# Reading a minibinder's interface with a tetratricopeptide repeat protein

We start with a helical minibinder of 65 residues, set against a bacterial tetratricopeptide repeat protein, possibly one domain of it.

Target: MNERKTMYLSDINPELNSKINNIMCESRQAKTLQERIDGLMKAWDLIPKPATQFVTPTSGLCSEISGRFKELKDYSKALEWINIALEARKTVPDGSTFLWAGIIYYELGDMENAYKYFDLAYKELRYTPFSTEDKKYWQFYKQRKEELNPKKKAKK

Starting binder: MELEELYDEINSLEFESPYDKYFQLRILKRMIELENSDDEDGEDAYDPEVIERFRKVIEEEKKRQ

Predicted starting complex, target first:
């Protein structure tokens, strides 16, 4: 059985980790979406490779980059970046990364993977992460969950 | 009261990842908001397993100290 170590960049190089987090913070102030992506890519270039060896800052950064490509409606690139975030979090999964993956698959029309990742997010954090997103994602998850758990409603 | 205690304890800890710390705090804050809201699904947000998840987050971060 392969045991992958959980590693954080801050454990090895806290100054570089701080620099990367500062660049990410600055990118949020960019005036255009492309300038924001350019800033995030500067942070990406600084992470020692393979970046997926580190849980943070890799997972958060790649989730942010994925979100920018979703805003551009480039769902294929959005998927590529969220898969990197998922790989970085393989030893420390979290519901927010799962939710974002579900959203990207939903927008790609891959409803089987959308449900899979929404279900993983729900199992970690229940409704809470869905409550701040477009209601369509939660509505889809509930409907598909009922369909996959065939129950007959009592007559009322 | 329980959610607020978890929030305060996580807030008092020094996390190696500021991103992870603030993620935990955002979720807990949202759970508190949902507890006090008219959202029909808000009660689903509270679950003993989610509470235990946050306790494990606290335990793991304390081990790193």
């Amino acid at each position: 059985m392969n045991e992958r170590k959980t590693m954080y960049l801050s454990d090895i190089n806290p100054e570089l980790n701080s620099k990367i987090n500062n660049i990410m913070c600055e990118s949020r102030q960019a005036k255009t979406l492309q300038e924001r992506i350019d800033g995030l890519m500067k942070a990406w270039d600084l992470i020692p490779k393979p970046a997926t060896q580190f849980v943070t800052p890799t997972s958060g950064l790649c989730s942010e980059i994925s979100g920018r490509f979703k805003e551009l409606k480039d769902y294929s690139k959005a998927l590529e970046w969220i898969n990197i975030a998922l790989e970085a979090r393989k030893t420390v999964p979290d519901g927010s990364t799962f939710l974002w993956a579900g959203i990207i698959y939903y927008e790609l029309g891959d409803m089987e993977n959308a449900y899979k990742y929404f279900d993983l997010a729900y199992k970690e954090l229940r409704y809470t992460p869905f409550s701040t997103e477009d209601k369509k994602y939660w509505q889809f998850y509930k409907q598909r969950k009922e369909e996959l758990n065939p129950k007959k409603k009592a007559k009322k | 009261m329980e959610l607020e205690e978890l929030y305060d304890e996580i807030n008092s800890l020094e996390f190696e990842s500021p991103y992870d710390k603030y993620f935990q705090l955002r979720i807990l804050k949202r759970m508190i908001e949902l507890e006090n809201s008219d959202d029909e699904d808000g009660e689903d947000a509270y679950d003993p397993e989610v509470i235990e998840r946050f306790r494990k987050v606290i335990e793991e971060e304390k081990k790193r100290q």

The binder's second helix lays Phe23, Ile27, Met31 and Leu34 along the target stretch from Leu125 to Thr128. Its acidic Asp39, Asp41 and Asp44 gather around target Tyr127, while Asp20, Asp47 and Glu49 pair with target arginines.

Nothing here has been made or tested, so every structure and outcome is a prediction. Each variant changes the baseline, the best binder so far.

## 1. Positions 34, 41, 47 and 50

Do leucine 34 to serine, aspartate 41 to tyrosine, aspartate 47 to glutamate and valine 50 to phenylalanine strengthen or weaken binding?

Result: They are predicted to weaken it greatly. The original residues touch target Leu125 through Thr128 and form salt bridges with target Arg126 and Lys142. The variant has no reliable placement, so we cannot trace the loss to one change.

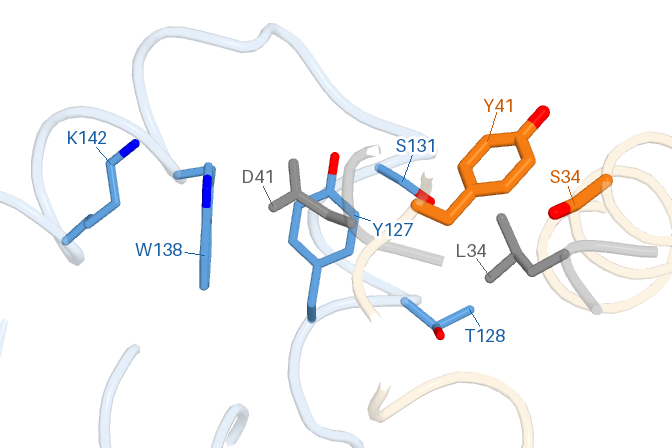
Aspartate 41 to tyrosine and leucine 34 to serine near target Tyr127, Thr128 and Trp138, with old side chains gray, new ones orange and target residues blue. Dashes in these pictures mark polar contacts in a single prediction; the description keeps to bonds found in a majority of the models.

## 2. Positions 16, 20, 41 and 47

Suppose we introduce glutamate 16 to aspartate, aspartate 20 to leucine, aspartate 41 to phenylalanine and aspartate 47 to alanine. What happens?

Result: Predicted binding falls sharply. How this variant sits is uncertain, but it lacks the carboxylates that pair with target Arg89, Lys142 and Arg126, a plausible combined cost.

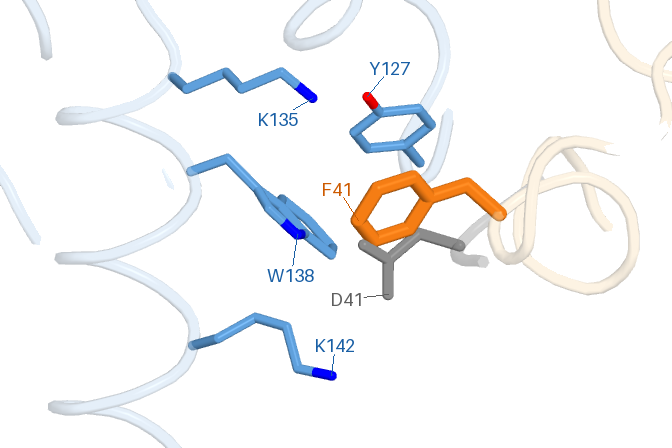
Aspartate 41 to phenylalanine beside target Tyr127, Trp138 and Lys142.

## 3. Position 39

Does aspartate 39 to alanine gain or lose affinity?

Result: It loses predicted affinity. This loop aspartate rests against target Tyr127 and hydrogen bonds to it. Alanine does neither, and binder Ala45 also leaves that ring, suggesting that Asp39 helps seat this region.

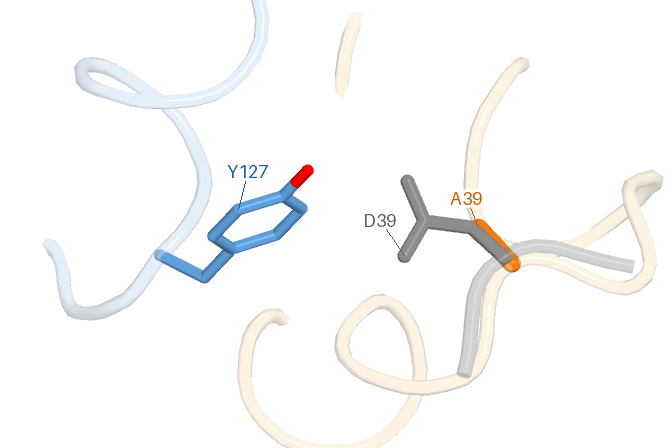
Aspartate 39 to alanine beside target Tyr127.

## 4. Positions 19, 23, 27 and 53

Is binding stronger or weaker with tyrosine 19 to alanine, phenylalanine 23 to valine, isoleucine 27 to threonine and arginine 53 to phenylalanine?

Result: It is predicted to be much weaker, with no dependable bound arrangement. Smaller side chains on helix 2 probably cover target Gly60, Ser96 and Leu125 less well, and phenylalanine cannot replace arginine's salt bridge to target Glu124.

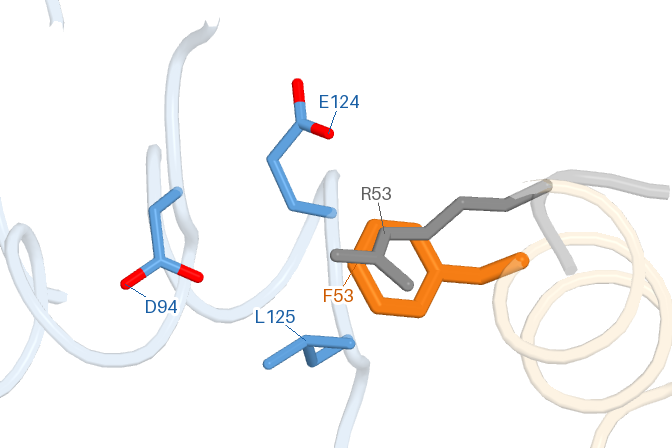
Arginine 53 to phenylalanine near target Glu124 and Leu125.

## 5. Positions 19, 39, 42 and 47

What follows from tyrosine 19 to glutamine, aspartate 39 to leucine, glycine 42 to glutamine and aspartate 47 to glutamine?

Result: Computed binding drops steeply. Binder residue 19 leaves target Gly60 and only grazes Asn21, Met24 and Arg28. Leu39 loses target Tyr127, which residue 42 still just brushes. Neutral Gln47 meets target Arg126 without the salt bridge. Any of these losses may contribute.

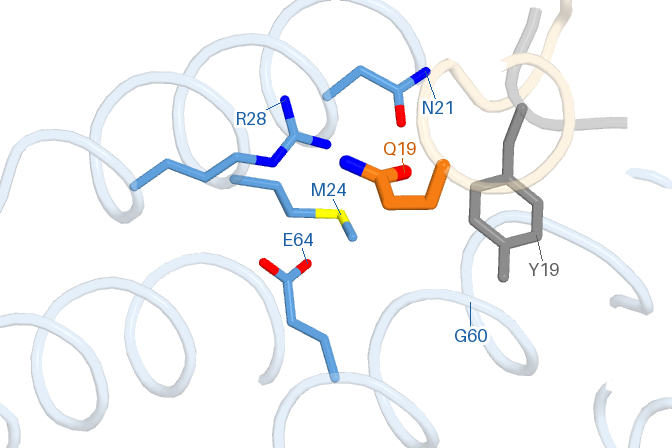
Tyrosine 19 to glutamine among target Asn21, Met24, Arg28 and Gly60.

## 6. Positions 16, 23, 49 and 64

Is affinity gained or lost with glutamate 16 to tryptophan, phenylalanine 23 to methionine, glutamate 49 to serine and arginine 64 to tyrosine?

Result: Much predicted affinity is lost. Binder Trp16 and Glu61 reach target Arg4, but residue 23 leaves target Ser96 and Leu125, residue 49 loses target Arg126, and Tyr64 holds nothing. The new contacts apparently cannot compensate.

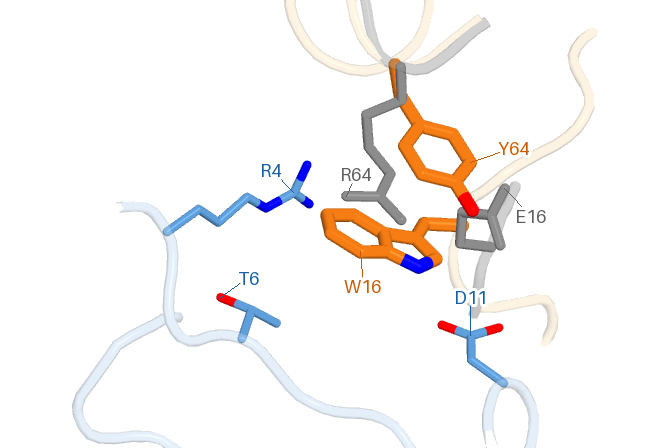
Glutamate 16 to tryptophan and arginine 64 to tyrosine near target Arg4, Thr6 and Asp11, with the old binder overlaid on the new pose.

## 7. Position 16

Does glutamate 16 to aspartate alone strengthen or weaken binding?

Result: It is predicted to strengthen it, and becomes the baseline. The loop glutamate sits near target Asp11, a like charge. Aspartate instead hydrogen bonds to target Ser10 and Thr56, and through its backbone to Asn17 and Asn21. Binder Pro18 and Tyr19 gain contacts too, so the loop seems better seated.

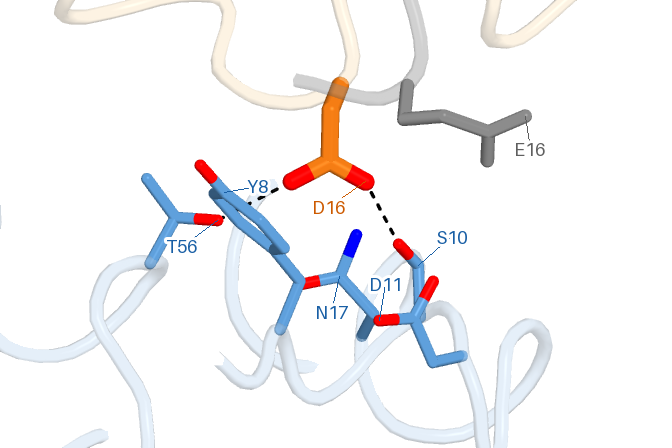
Glutamate 16 to aspartate near target Ser10, Asp11, Asn17 and Thr56.

## 8. Position 34

What happens with leucine 34 to serine alone?

Result: Predicted binding decreases. Leucine lies against target Tyr127 and Thr128, while serine keeps no lasting contact. Binder Asp44 gains hydrogen bonds, but Asp39 and Asp41 lose theirs to target Tyr127 and Trp138. Leucine's nonpolar bulk probably steadies this neighborhood.

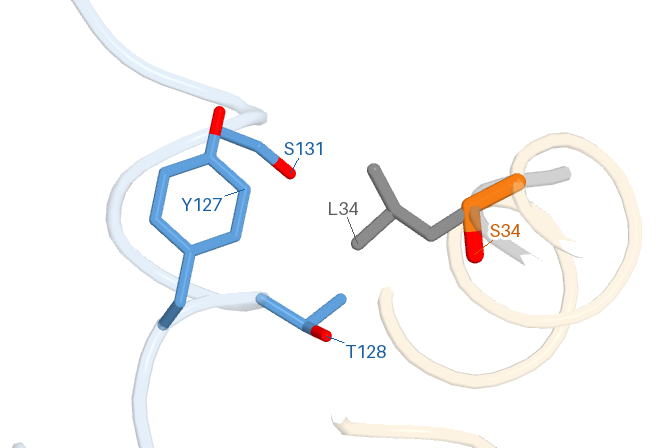
Leucine 34 to serine beside target Tyr127, Thr128 and Ser131.

## 9. Positions 20, 30, 39 and 41

Do aspartate 20 to asparagine, arginine 30 to tyrosine, aspartate 39 to lysine and aspartate 41 to serine gain or lose affinity?

Result: They lose a great deal of predicted affinity, and the variant's position is unresolved. The replaced residues bond to target Arg89, Ser131, Tyr127 and Lys142, respectively, so the damage may be widely shared.

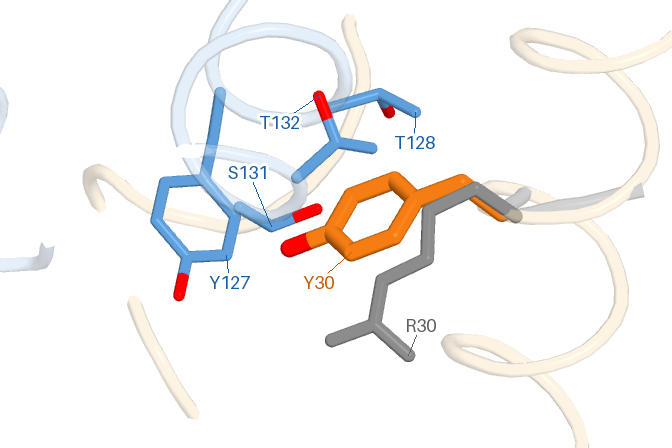
Arginine 30 to tyrosine near target Thr128, Ser131 and Thr132, with the variant overlaid on the earlier pose.

## 10. Positions 18, 41, 42 and 46

Is binding strengthened or weakened by proline 18 to isoleucine, aspartate 41 to glutamate, glycine 42 to alanine and tyrosine 46 to leucine?

Result: It is predicted to be strengthened, and all four changes enter the baseline. Proline touches target Asn21. Isoleucine, whose backbone can donate a hydrogen bond, bonds to Asn21 and extends to Met24 and Cys25. Glu41 keeps the salt bridge to target Lys142 but loses the hydrogen bond to Trp138. Ala42 and Leu46 make no stable target contact, while binder Arg26 gains target Glu133. The credit belongs to the set.

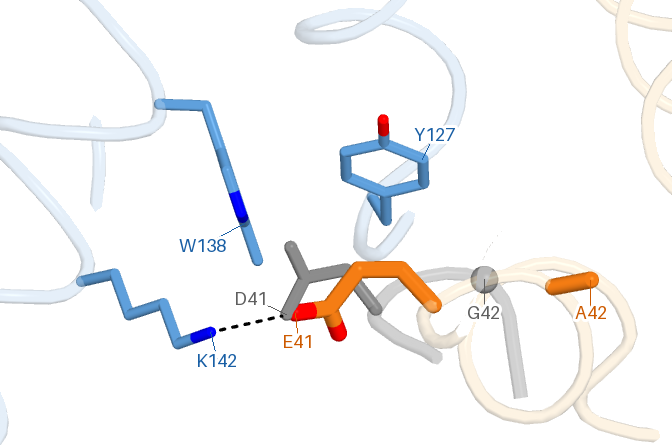
Aspartate 41 to glutamate and glycine 42 to alanine near target Tyr127, Trp138 and Lys142.

## 11. Position 53

What does arginine 53 to lysine do to binding?

Result: Predicted binding stays put, and we keep arginine. Lysine loses contact with target Leu125 but preserves the salt bridge to Glu124, so either positive side chain seems adequate.

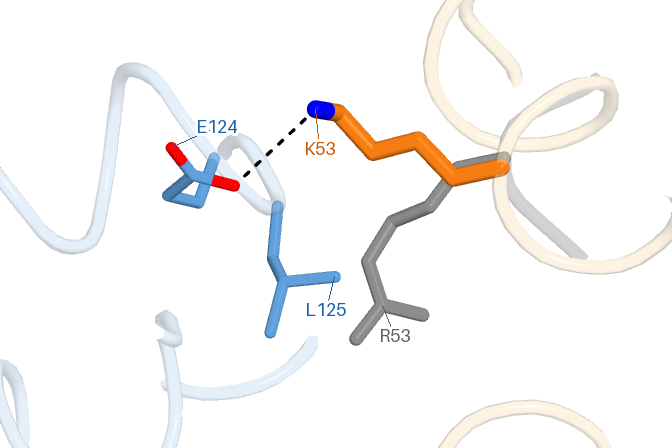
Arginine 53 to lysine beside target Glu124 and Leu125.

## 12. Position 57

Does valine 57 to isoleucine gain or lose affinity?

Result: Neither; predicted affinity is conserved, and valine stays. Both of these helix 4 residues lack sustained target contact, which may explain the indifference.

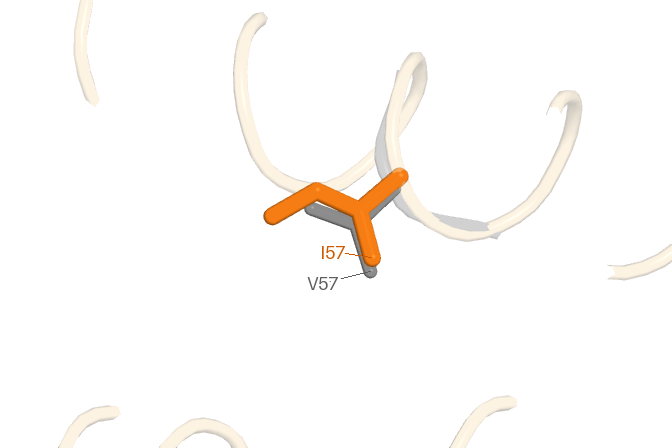
Valine 57 to isoleucine, with no target residue near enough to draw.

## 13. Positions 16, 25, 41 and 53

Do aspartate 16 to glutamate, leucine 25 to lysine, glutamate 41 to phenylalanine and arginine 53 to asparagine strengthen or weaken binding?

Result: Neither; predicted binding is about the same, and the baseline stands. Glu16 now makes aspartate's hydrogen bonds, so chain length alone cannot explain variant 7. Residue 25 stays off the interface. Phe41 lies against target Tyr127, Trp138 and Lys142 without a salt bridge, and Asn53 only skims target Glu124. Gains may be masking losses.

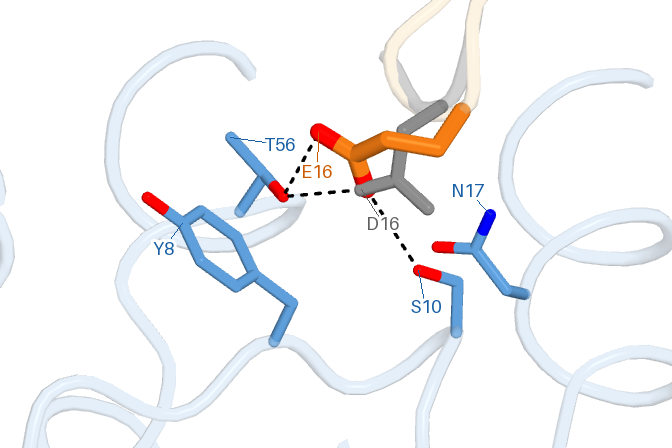
Aspartate 16 to glutamate near target Ser10, Asn17 and Thr56.

## 14. Position 18

If we introduce isoleucine 18 to valine, what happens?

Result: Modelled binding holds steady, and isoleucine remains. Valine loses target Met24 but keeps Cys25 and the backbone bond to Asn21, suggesting that the Met24 contact adds little.

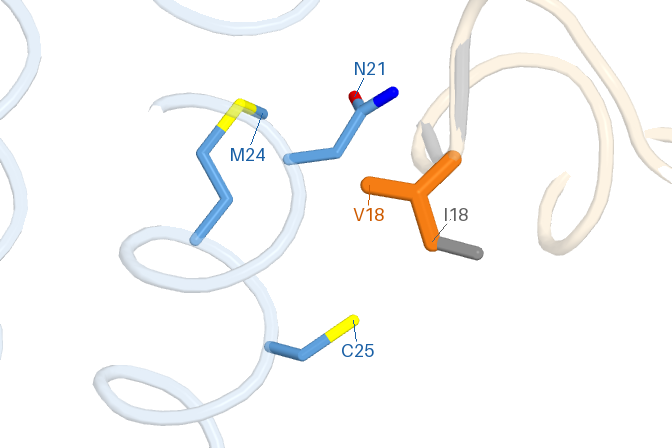
Isoleucine 18 to valine beside target Asn21, Met24 and Cys25.

## 15. Position 44

Does aspartate 44 to phenylalanine gain or lose affinity?

Result: It loses predicted affinity. On helix 3, aspartate hydrogen bonds to target Tyr122 and the backbone of Tyr127. Phenylalanine only leans on Tyr127, and binder Ile27 loses target Thr128. This site appears to prefer a polar partner.

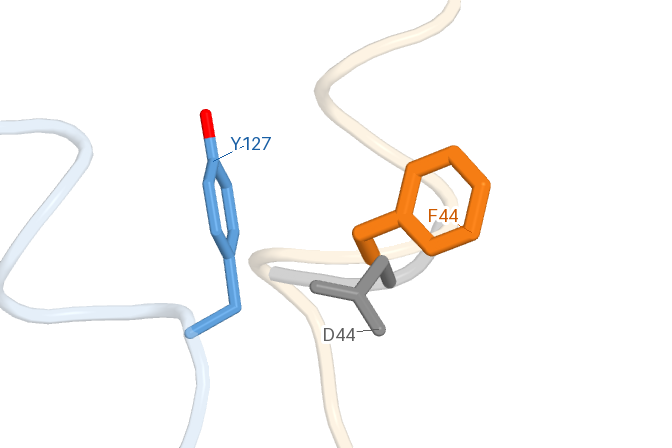
Aspartate 44 to phenylalanine beside target Tyr127, with the old binder overlaid on the new pose.

## 16. Positions 16, 22, 41 and 53

Is binding stronger or weaker with aspartate 16 to asparagine, tyrosine 22 to glutamate, glutamate 41 to aspartate and arginine 53 to proline?

Result: It is predicted to be weaker. Asn16 loses target Thr56. Glu22 pairs with target Arg28 but leaves Cys25 and approaches the like-charged Glu64. Asp41 trades the salt bridge to target Lys142 for a hydrogen bond to Trp138. Pro53 loses target Glu124 and Leu125 and may distort helix 4. No single cause is isolated.

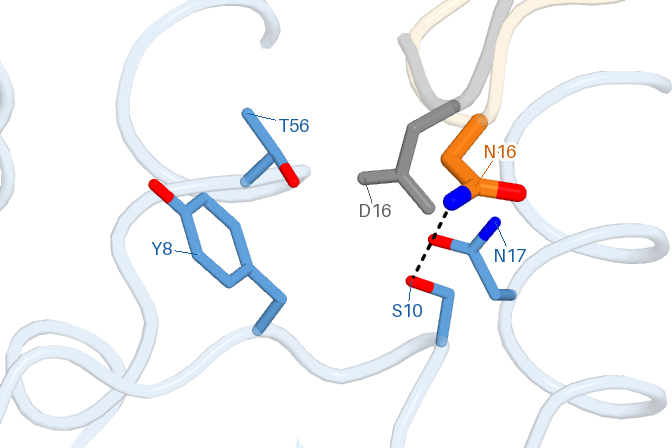
Aspartate 16 to asparagine near target Ser10, Asn17 and Thr56.

## What this target wants

The best design is variant 10, carrying Asp16, Ile18, Glu41, Ala42 and Leu46. It is predicted to bind far better than the start, with a confidently modelled interface.

Final binder: MELEELYDEINSLEFDSIYDKYFQLRILKRMIELENSDDEEAEDALDPEVIERFRKVIEEEKKRQ

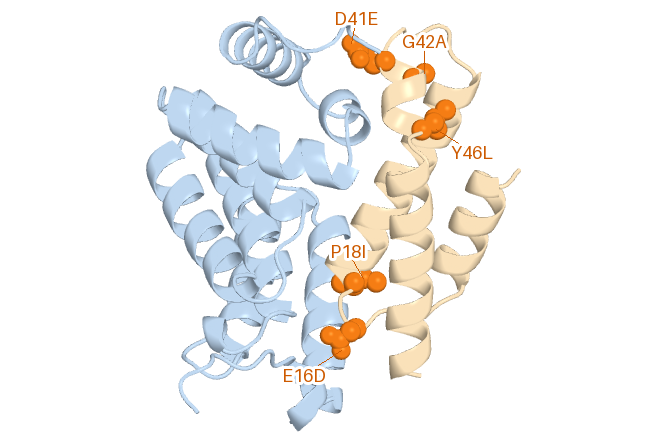
The final complex, with the target pale blue, the binder pale orange and the changed side chains as orange spheres.

The predictions favor a binder that surrounds target Tyr127 with nonpolar bulk at 34 and hydrogen-bonding aspartates at 39 and 44, each supported by a single change. They also favor aspartate at 16, facing target Ser10 and Thr56, although glutamate fits in one later combination. Isoleucine or valine suits 18, beside target Asn21 and Cys25.

Less directly, they favor keeping large side chains at binder positions 19, 23 and 27, arginine at 30, and acids at 20, 47 and 49 opposite target Arg89 and Arg126. Position 41 accommodates an acid or, in one combination, phenylalanine, and 53 takes arginine or lysine. They argue against serine at 34, nonpolar replacements at 39 or 44, and stripping several established contacts at once.